Substitutions in a minibinder against shikimate dehydrogenase

A tryptophan near the end of the target's last helix is the landmark of this site, with a second tryptophan one turn before it and a strand lying alongside. The target is shikimate dehydrogenase from Bacteroidota, possibly a single domain of it, and the binder is a 63-residue miniprotein. All structures and outcomes here were computed, so they are plausible predictions that no experiment has checked.

Target sequence: MLPFLDALDADAQSIGAVNTIKIQNGKRIGYNTDHYGFVESLKPYLTANHKSALILGTGGASKAIAFALNTLNIPFSFVSRTPDSKNCLGYDALSSEIIAAHQIIINCTPLGTHPKIELYPPISYQGISKDHLLFDLIYNPSQTQFLKFGLKAKATAVNGLRMLELQAEKSWGIWNS

Starting binder: MEFKFVEAIRVKAETSYVEFEYNGKKYRFSLLEKAKEVTLFITKEGRVFARDPNGIWLLAKEE

At the start, binder F3 and F5 lay along the target helix between R162 and E169, while binder R47, F49 and L59 gathered around its tryptophans, W172 and W175. Binder W57 bridged helix and strand, pairing its backbone with target N19. At the edges, binder L32 met target P3 and I21, and binder F41 met target Y139 and L164. This design was the first lead.

With L32F and L59K applied, binding was predicted to strengthen. The phenylalanine kept target I21 and exchanged P3 for F4 and R28, and neighbouring binder E33 also came against target F4. The lysine lay on target W175 as the leucine had. A larger ring filling the edge patch is the likelier explanation, although the substitutions were not separated. Both were carried into the current lead.

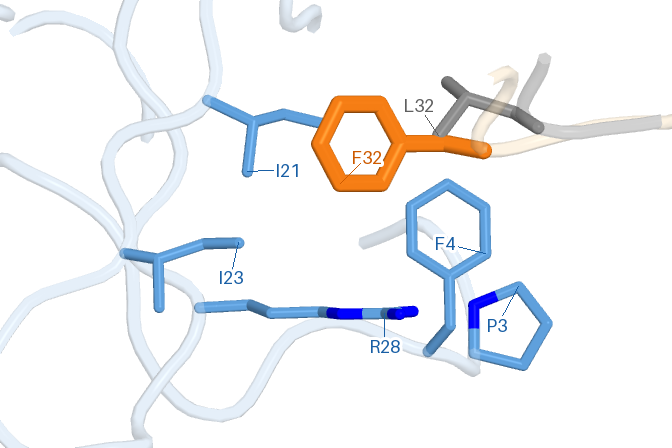
L32F near target F4, I21 and R28, with the old side chain gray, the new one orange and target residues blue. The close-ups each come from a single predicted structure, whose polar contacts are dashed; a bond that most other predictions lack is treated as absent in the text.

The variant bearing F5H, F32E and R47F fell far below the current lead in the predictions and was dropped. Histidine lost the packing against target L164, E165 and A168 and the backbone hydrogen bond to E165. Glutamate gave up target F4 and R28 and only grazed I21 and I23, while binder F47 still reached target W172. Putting polar groups on two largely nonpolar surfaces probably did the damage.

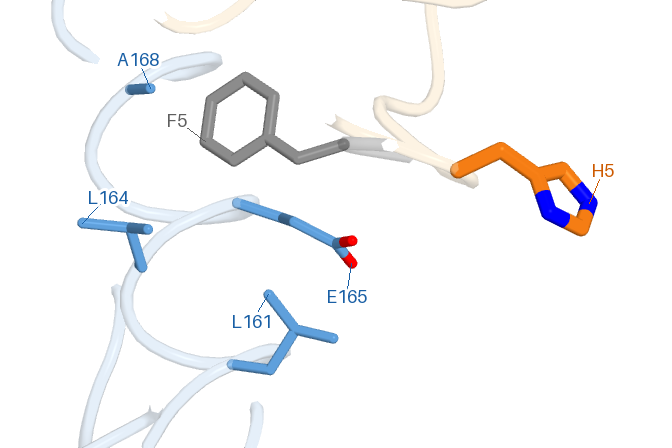
F5H beside target L161, L164, E165 and A168.

Against the target, F3M, F49Y and K59R made for an essentially unchanged binder in the model. Methionine traded target W172 for E165 and A168, and tyrosine kept the old ring's partners, target A168, W172 and W175. Arginine added hydrogen bonds to target N176 and the W175 backbone, perhaps worth little where water competes for them. The current lead stayed.

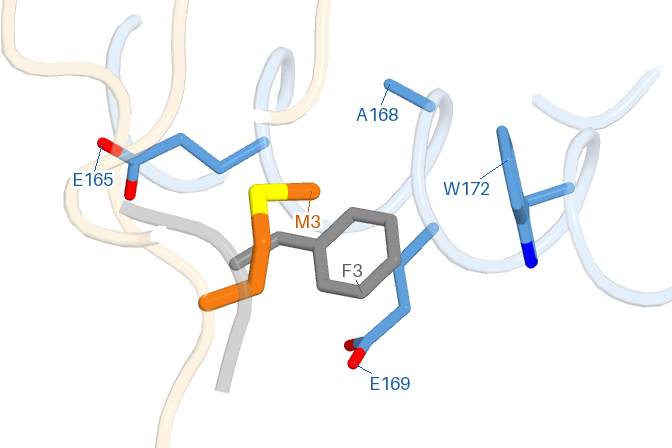
F3M among target E165, A168, E169 and W172.

The effect of F3V with I56T was to leave predicted affinity about where it was. Valine lost target W172 but touched E165 and E169 and preserved the backbone hydrogen bond to R162. Threonine held target N19 while releasing I21. Binder position 3 apparently did not need a ring, but neither substitution was kept.

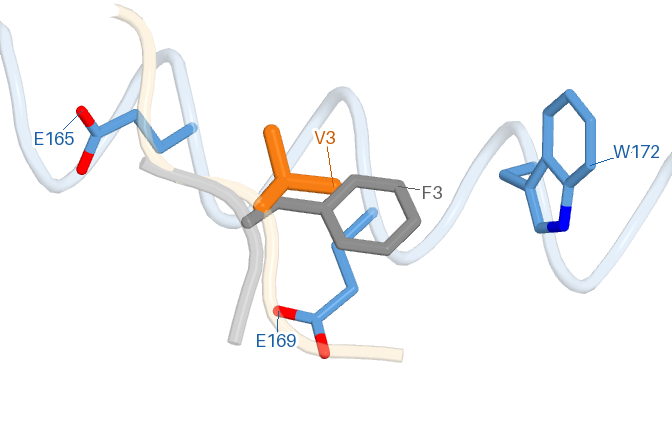
F3V facing target E165, E169 and W172.

When F5V and R47N were introduced, binding was expected to hold steady. Valine packed against target L161 and E165 and, unlike the earlier histidine, retained the backbone hydrogen bond to E165. Asparagine lost touch with target W172, suggesting that the arginine's contact there was dispensable. The variant was set aside.

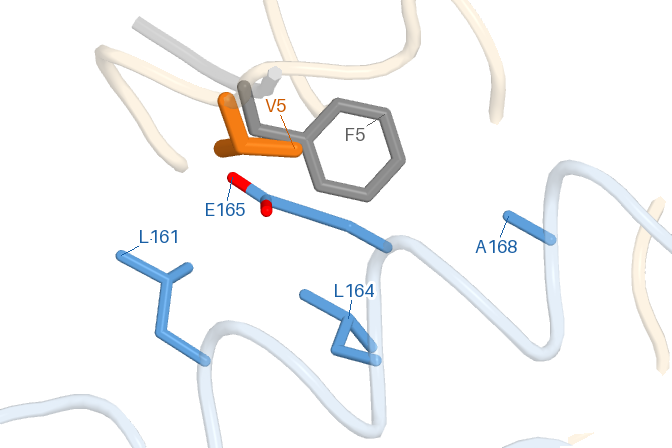
F5V alongside target L161, L164, E165 and A168.

A binder carrying E2R and F3M was predicted to perform like the current lead, and did not replace it. Binder position 2 only brushed target R162 with either charge, which may be why the reversal mattered so little here. Methionine again kept the backbone bond to target R162, and rested on A168 and E169.

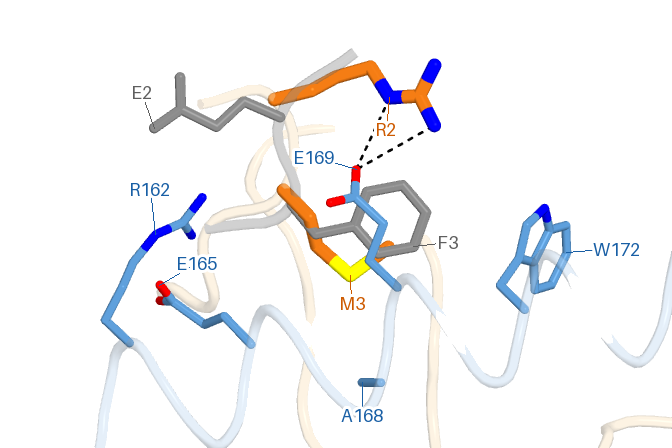
F3M and E2R near target R162, E165, A168, E169 and W172.

F41Q and W57R made for a worse predicted binder and were discarded. The tryptophan had spread across target L164, Q167, A168, S171 and W175. Arginine reproduced its hydrogen bonds to target N19 and Q167 but packed only against A168 and W175, so the broad indole surface seems to have mattered. Glutamine also lost the packing against target Y139 and may have shared the cost.

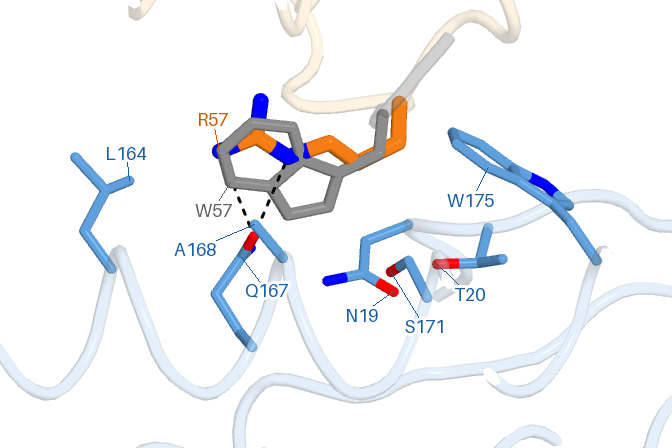
W57R amid target N19, L164, Q167, A168, S171 and W175.

Together, F3N, F5Y and E33I lowered the computed affinity. Asparagine scarcely reached the target, and tyrosine retained only target E165; both positions lost their backbone hydrogen bonds. Isoleucine stayed against target F4. The likely trouble was that the binder's N-terminal segment loosened at two points with nothing taking their place. None of the three was retained.

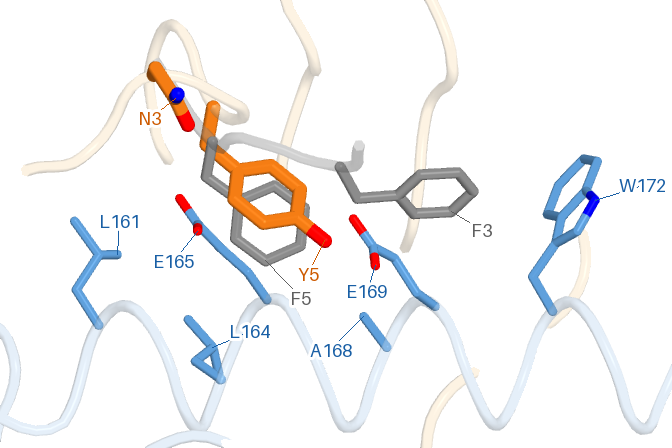
F5Y and F3N along target L164, E165, A168, E169 and W172.

On applying E33M and L40I, the modelled binding strengthened. Where glutamate had touched only target F4, methionine lay against both L2 and F4, a greasy pair that should suit an uncharged, flexible chain. Binder F3 also settled back onto target E165 and A168. Position 40 had no lasting target contact before or after, though an indirect contribution cannot be excluded. This variant became the current lead.

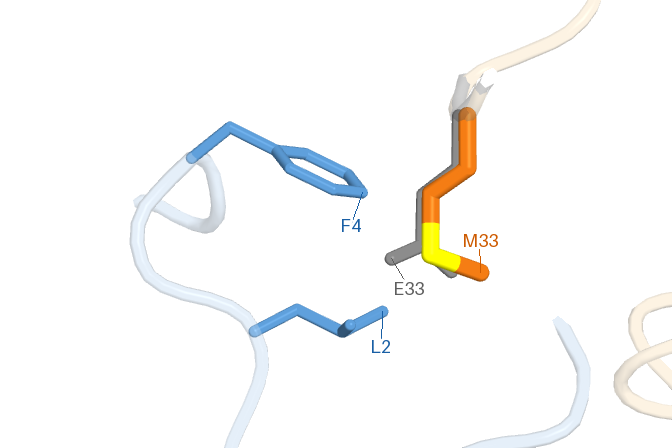
E33M next to target L2 and F4.

The variant with F3Y and F41Q roughly matched the current lead in the predictions and was not adopted. Tyrosine kept the backbone bond to target R162 and shifted its packing from E165 to W172. Glutamine replaced packing against target Y139 and L164 with a hydrogen bond to Y139. Its acceptance here points to W57R as the main liability in the earlier pairing.

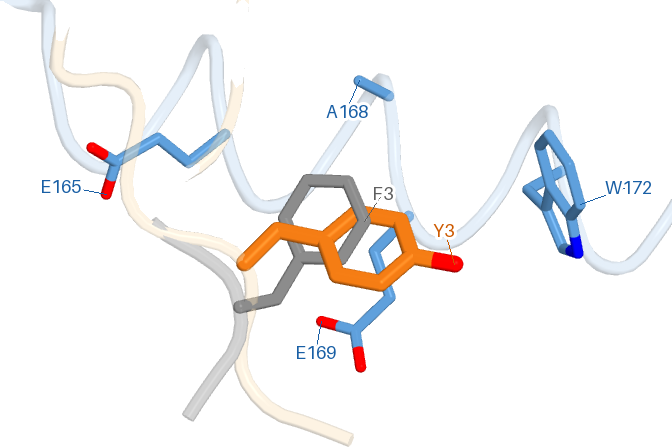
F3Y beside target E165, A168, E169 and W172.

F41Y and R51L gave a binder of much the same predicted strength. Tyrosine preserved the ring's contacts and added a hydrogen bond to target Y139, whereas leucine fell almost out of reach of target L164, which the arginine had touched. A gain and a loss may have cancelled, or both may have been negligible. The current lead stood.

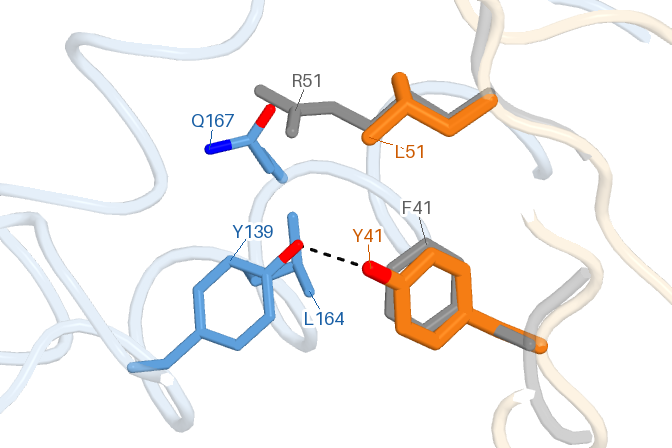
F41Y and R51L around target Y139, L164 and Q167.

What K4R and K59Y did was keep the expected affinity about level. Arginine formed a salt bridge with target E165, where lysine had merely packed, but it also approached the positive charge of target R162, possibly offsetting the benefit. Tyrosine lay on target W175 and hydrogen bonded to N176, a bond that again brought no evident reward. Neither went forward.

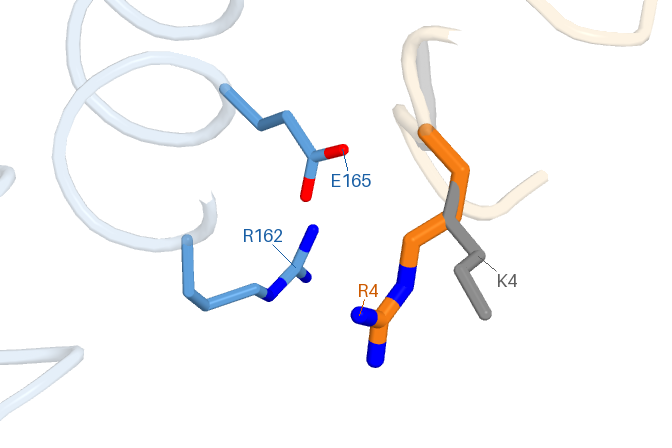
K4R with target R162 and E165.

When E2R, F5Y and L-for-F substitution F49L were combined, binding was predicted to tighten. Tyrosine had no stable target contact, and the binder's N-terminal segment shifted register by two residues. Binder M1 took over the former role of F3, packing against target A168 and making backbone hydrogen bonds to R162 and E169, while F3 occupied the old seat of F5. Binder R2 now formed a salt bridge with target E165, despite lying near R162. Leucine at 49 lost target A168 but kept both tryptophans.

The new register may explain why E2R and F5Y, previously seen in neutral and weaker variants respectively, were accommodated here; the earlier tyrosine had no F3 to stand in for it. No single substitution can be credited, and all three entered the current lead.

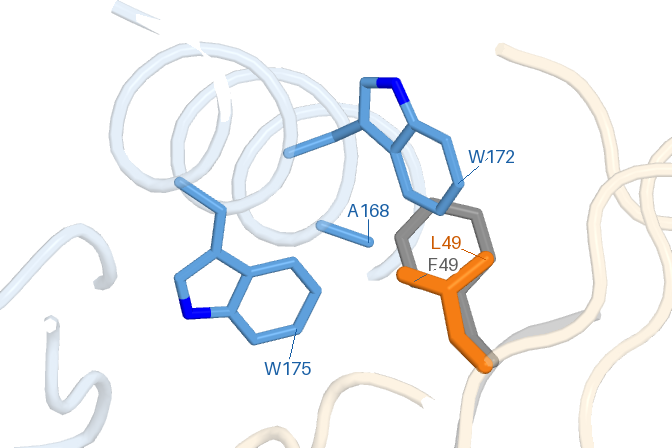
F49L against target A168, W172 and W175.

The binder bearing Y5F and A8R was computed to be on a par with the current lead, which was retained. The restored phenylalanine returned to target L164, E165 and A168, and binder F3 reclaimed the backbone bonds from M1. Arginine reached target Y139, which alanine had not. The two registers thus appeared comparably workable.

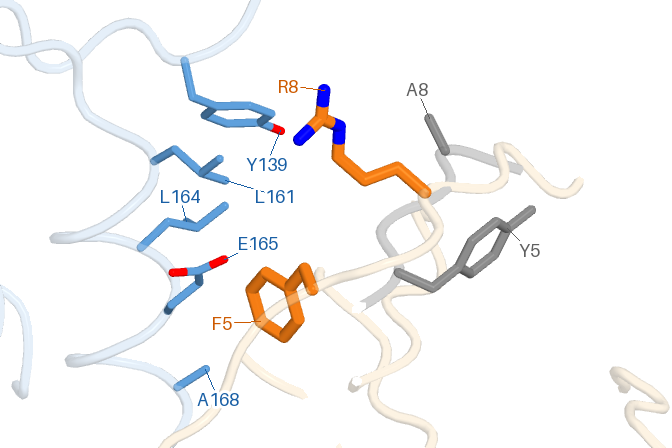
Y5F and A8R near target Y139, L164, E165 and A168, with the old binder laid onto the new pose.

R2L with R51L made for a poorer binder in the model, and the pair was rejected. Leucine at binder position 2 lost the salt bridge to target E165, leucine at 51 only skimmed target L164, and binder W57 lost its hydrogen bond to target Q167. Since R51L had been tolerated alongside F41Y, the salt bridge is the stronger suspect in this register, though the substitutions may have acted together.

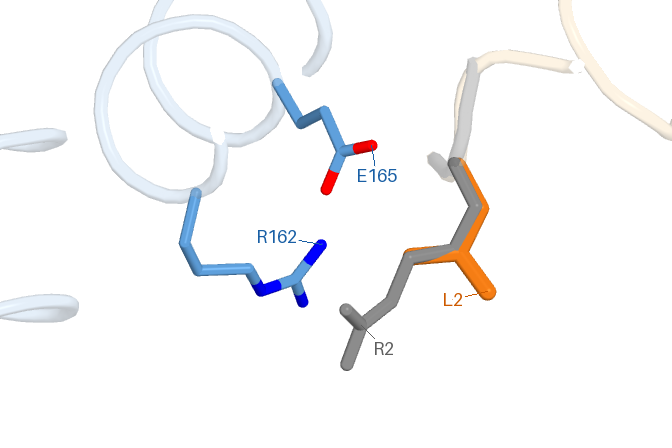
R2L beside target R162 and E165.

Y5F and A35V left predicted affinity much as it was. Phenylalanine once more took its seat on target L164, E165 and A168, and binder F3 displaced M1 at target R162. Position 35 stayed off the interface. Seeing the same shift twice suggests that binder residue 5 helped set the register. The current lead was unchanged.

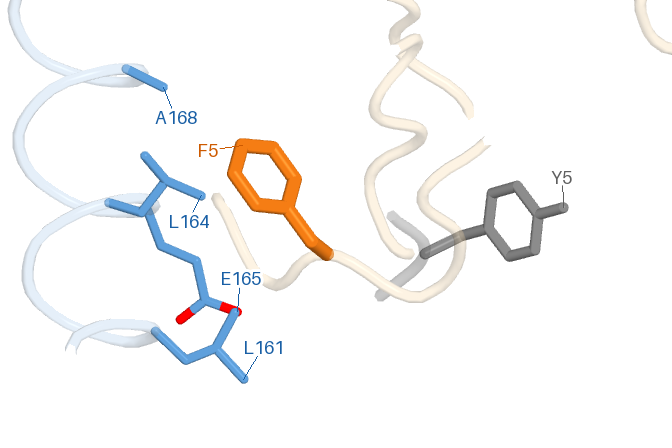
Y5F at target L161, L164, E165 and A168, with the old binder superimposed on the new pose.

With L49A and L58I in place, binding was expected to weaken sharply. Alanine reached neither target W172 nor W175, and binder M1 lost its backbone bonds and its contact with target A168. Position 58 only grazed target W175 with either side chain. Since phenylalanine, tyrosine and leucine had all served at 49, uncovering the tryptophans is the most plausible cause, although L58I was not tested alone. The variant was dropped.

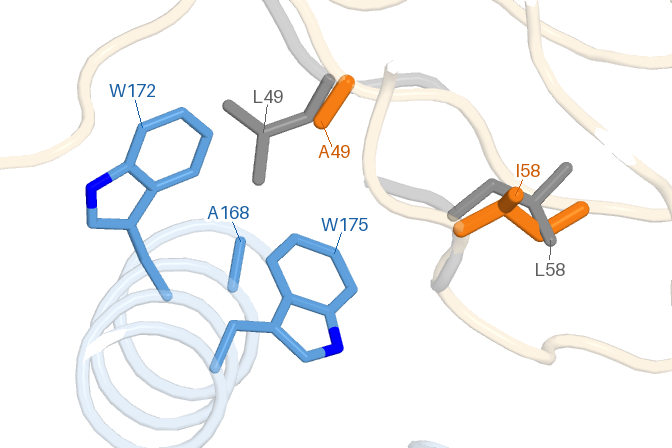
L49A and L58I near target A168, W172 and W175.

The best design overall therefore carried E2R, F5Y, L32F, E33M, L40I, F49L and L59K. It was predicted to be far better than the starting binder, with a confidently modelled interface.

Final binder: MRFKYVEAIRVKAETSYVEFEYNGKKYRFSLFMKAKEVTIFITKEGRVLARDPNGIWLKAKEE

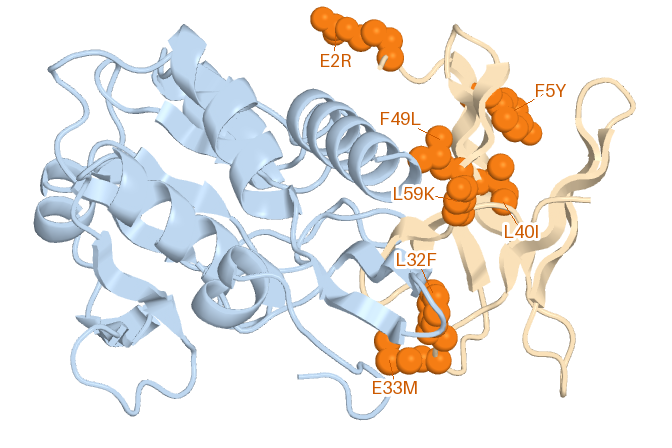
The final complex, with the target pale blue, the binder pale orange and side chains that differ from the start as orange spheres.

For this target, the predictions favor broad nonpolar coverage of the helix and the patch beside it. That means tryptophan at binder position 57, bridging target N19 and the helix, and leucine or an aromatic residue at 49 against target W172 and W175. At the edge, they favor phenylalanine at 32 and methionine at 33, around target F4 and I21. The binder's N-terminal segment does best with backbone hydrogen bonds to the helix and a hydrophobic side chain near target L164, E165 and A168, supplied by position 3 or 5. When position 3 supplies it, arginine at 2 can pair with target E165.

Binder positions 41, 47 and 59 appear permissive, and extra hydrogen bonds at the rim offered no clear predicted gain. The changes to avoid, each inferred from combined substitutions, are shrinking 49 to alanine, replacing W57 with arginine, putting an acid at 32, removing the arginine at 2 once it is paired, and placing polar residues at 3 or 5 that leave the helix uncovered.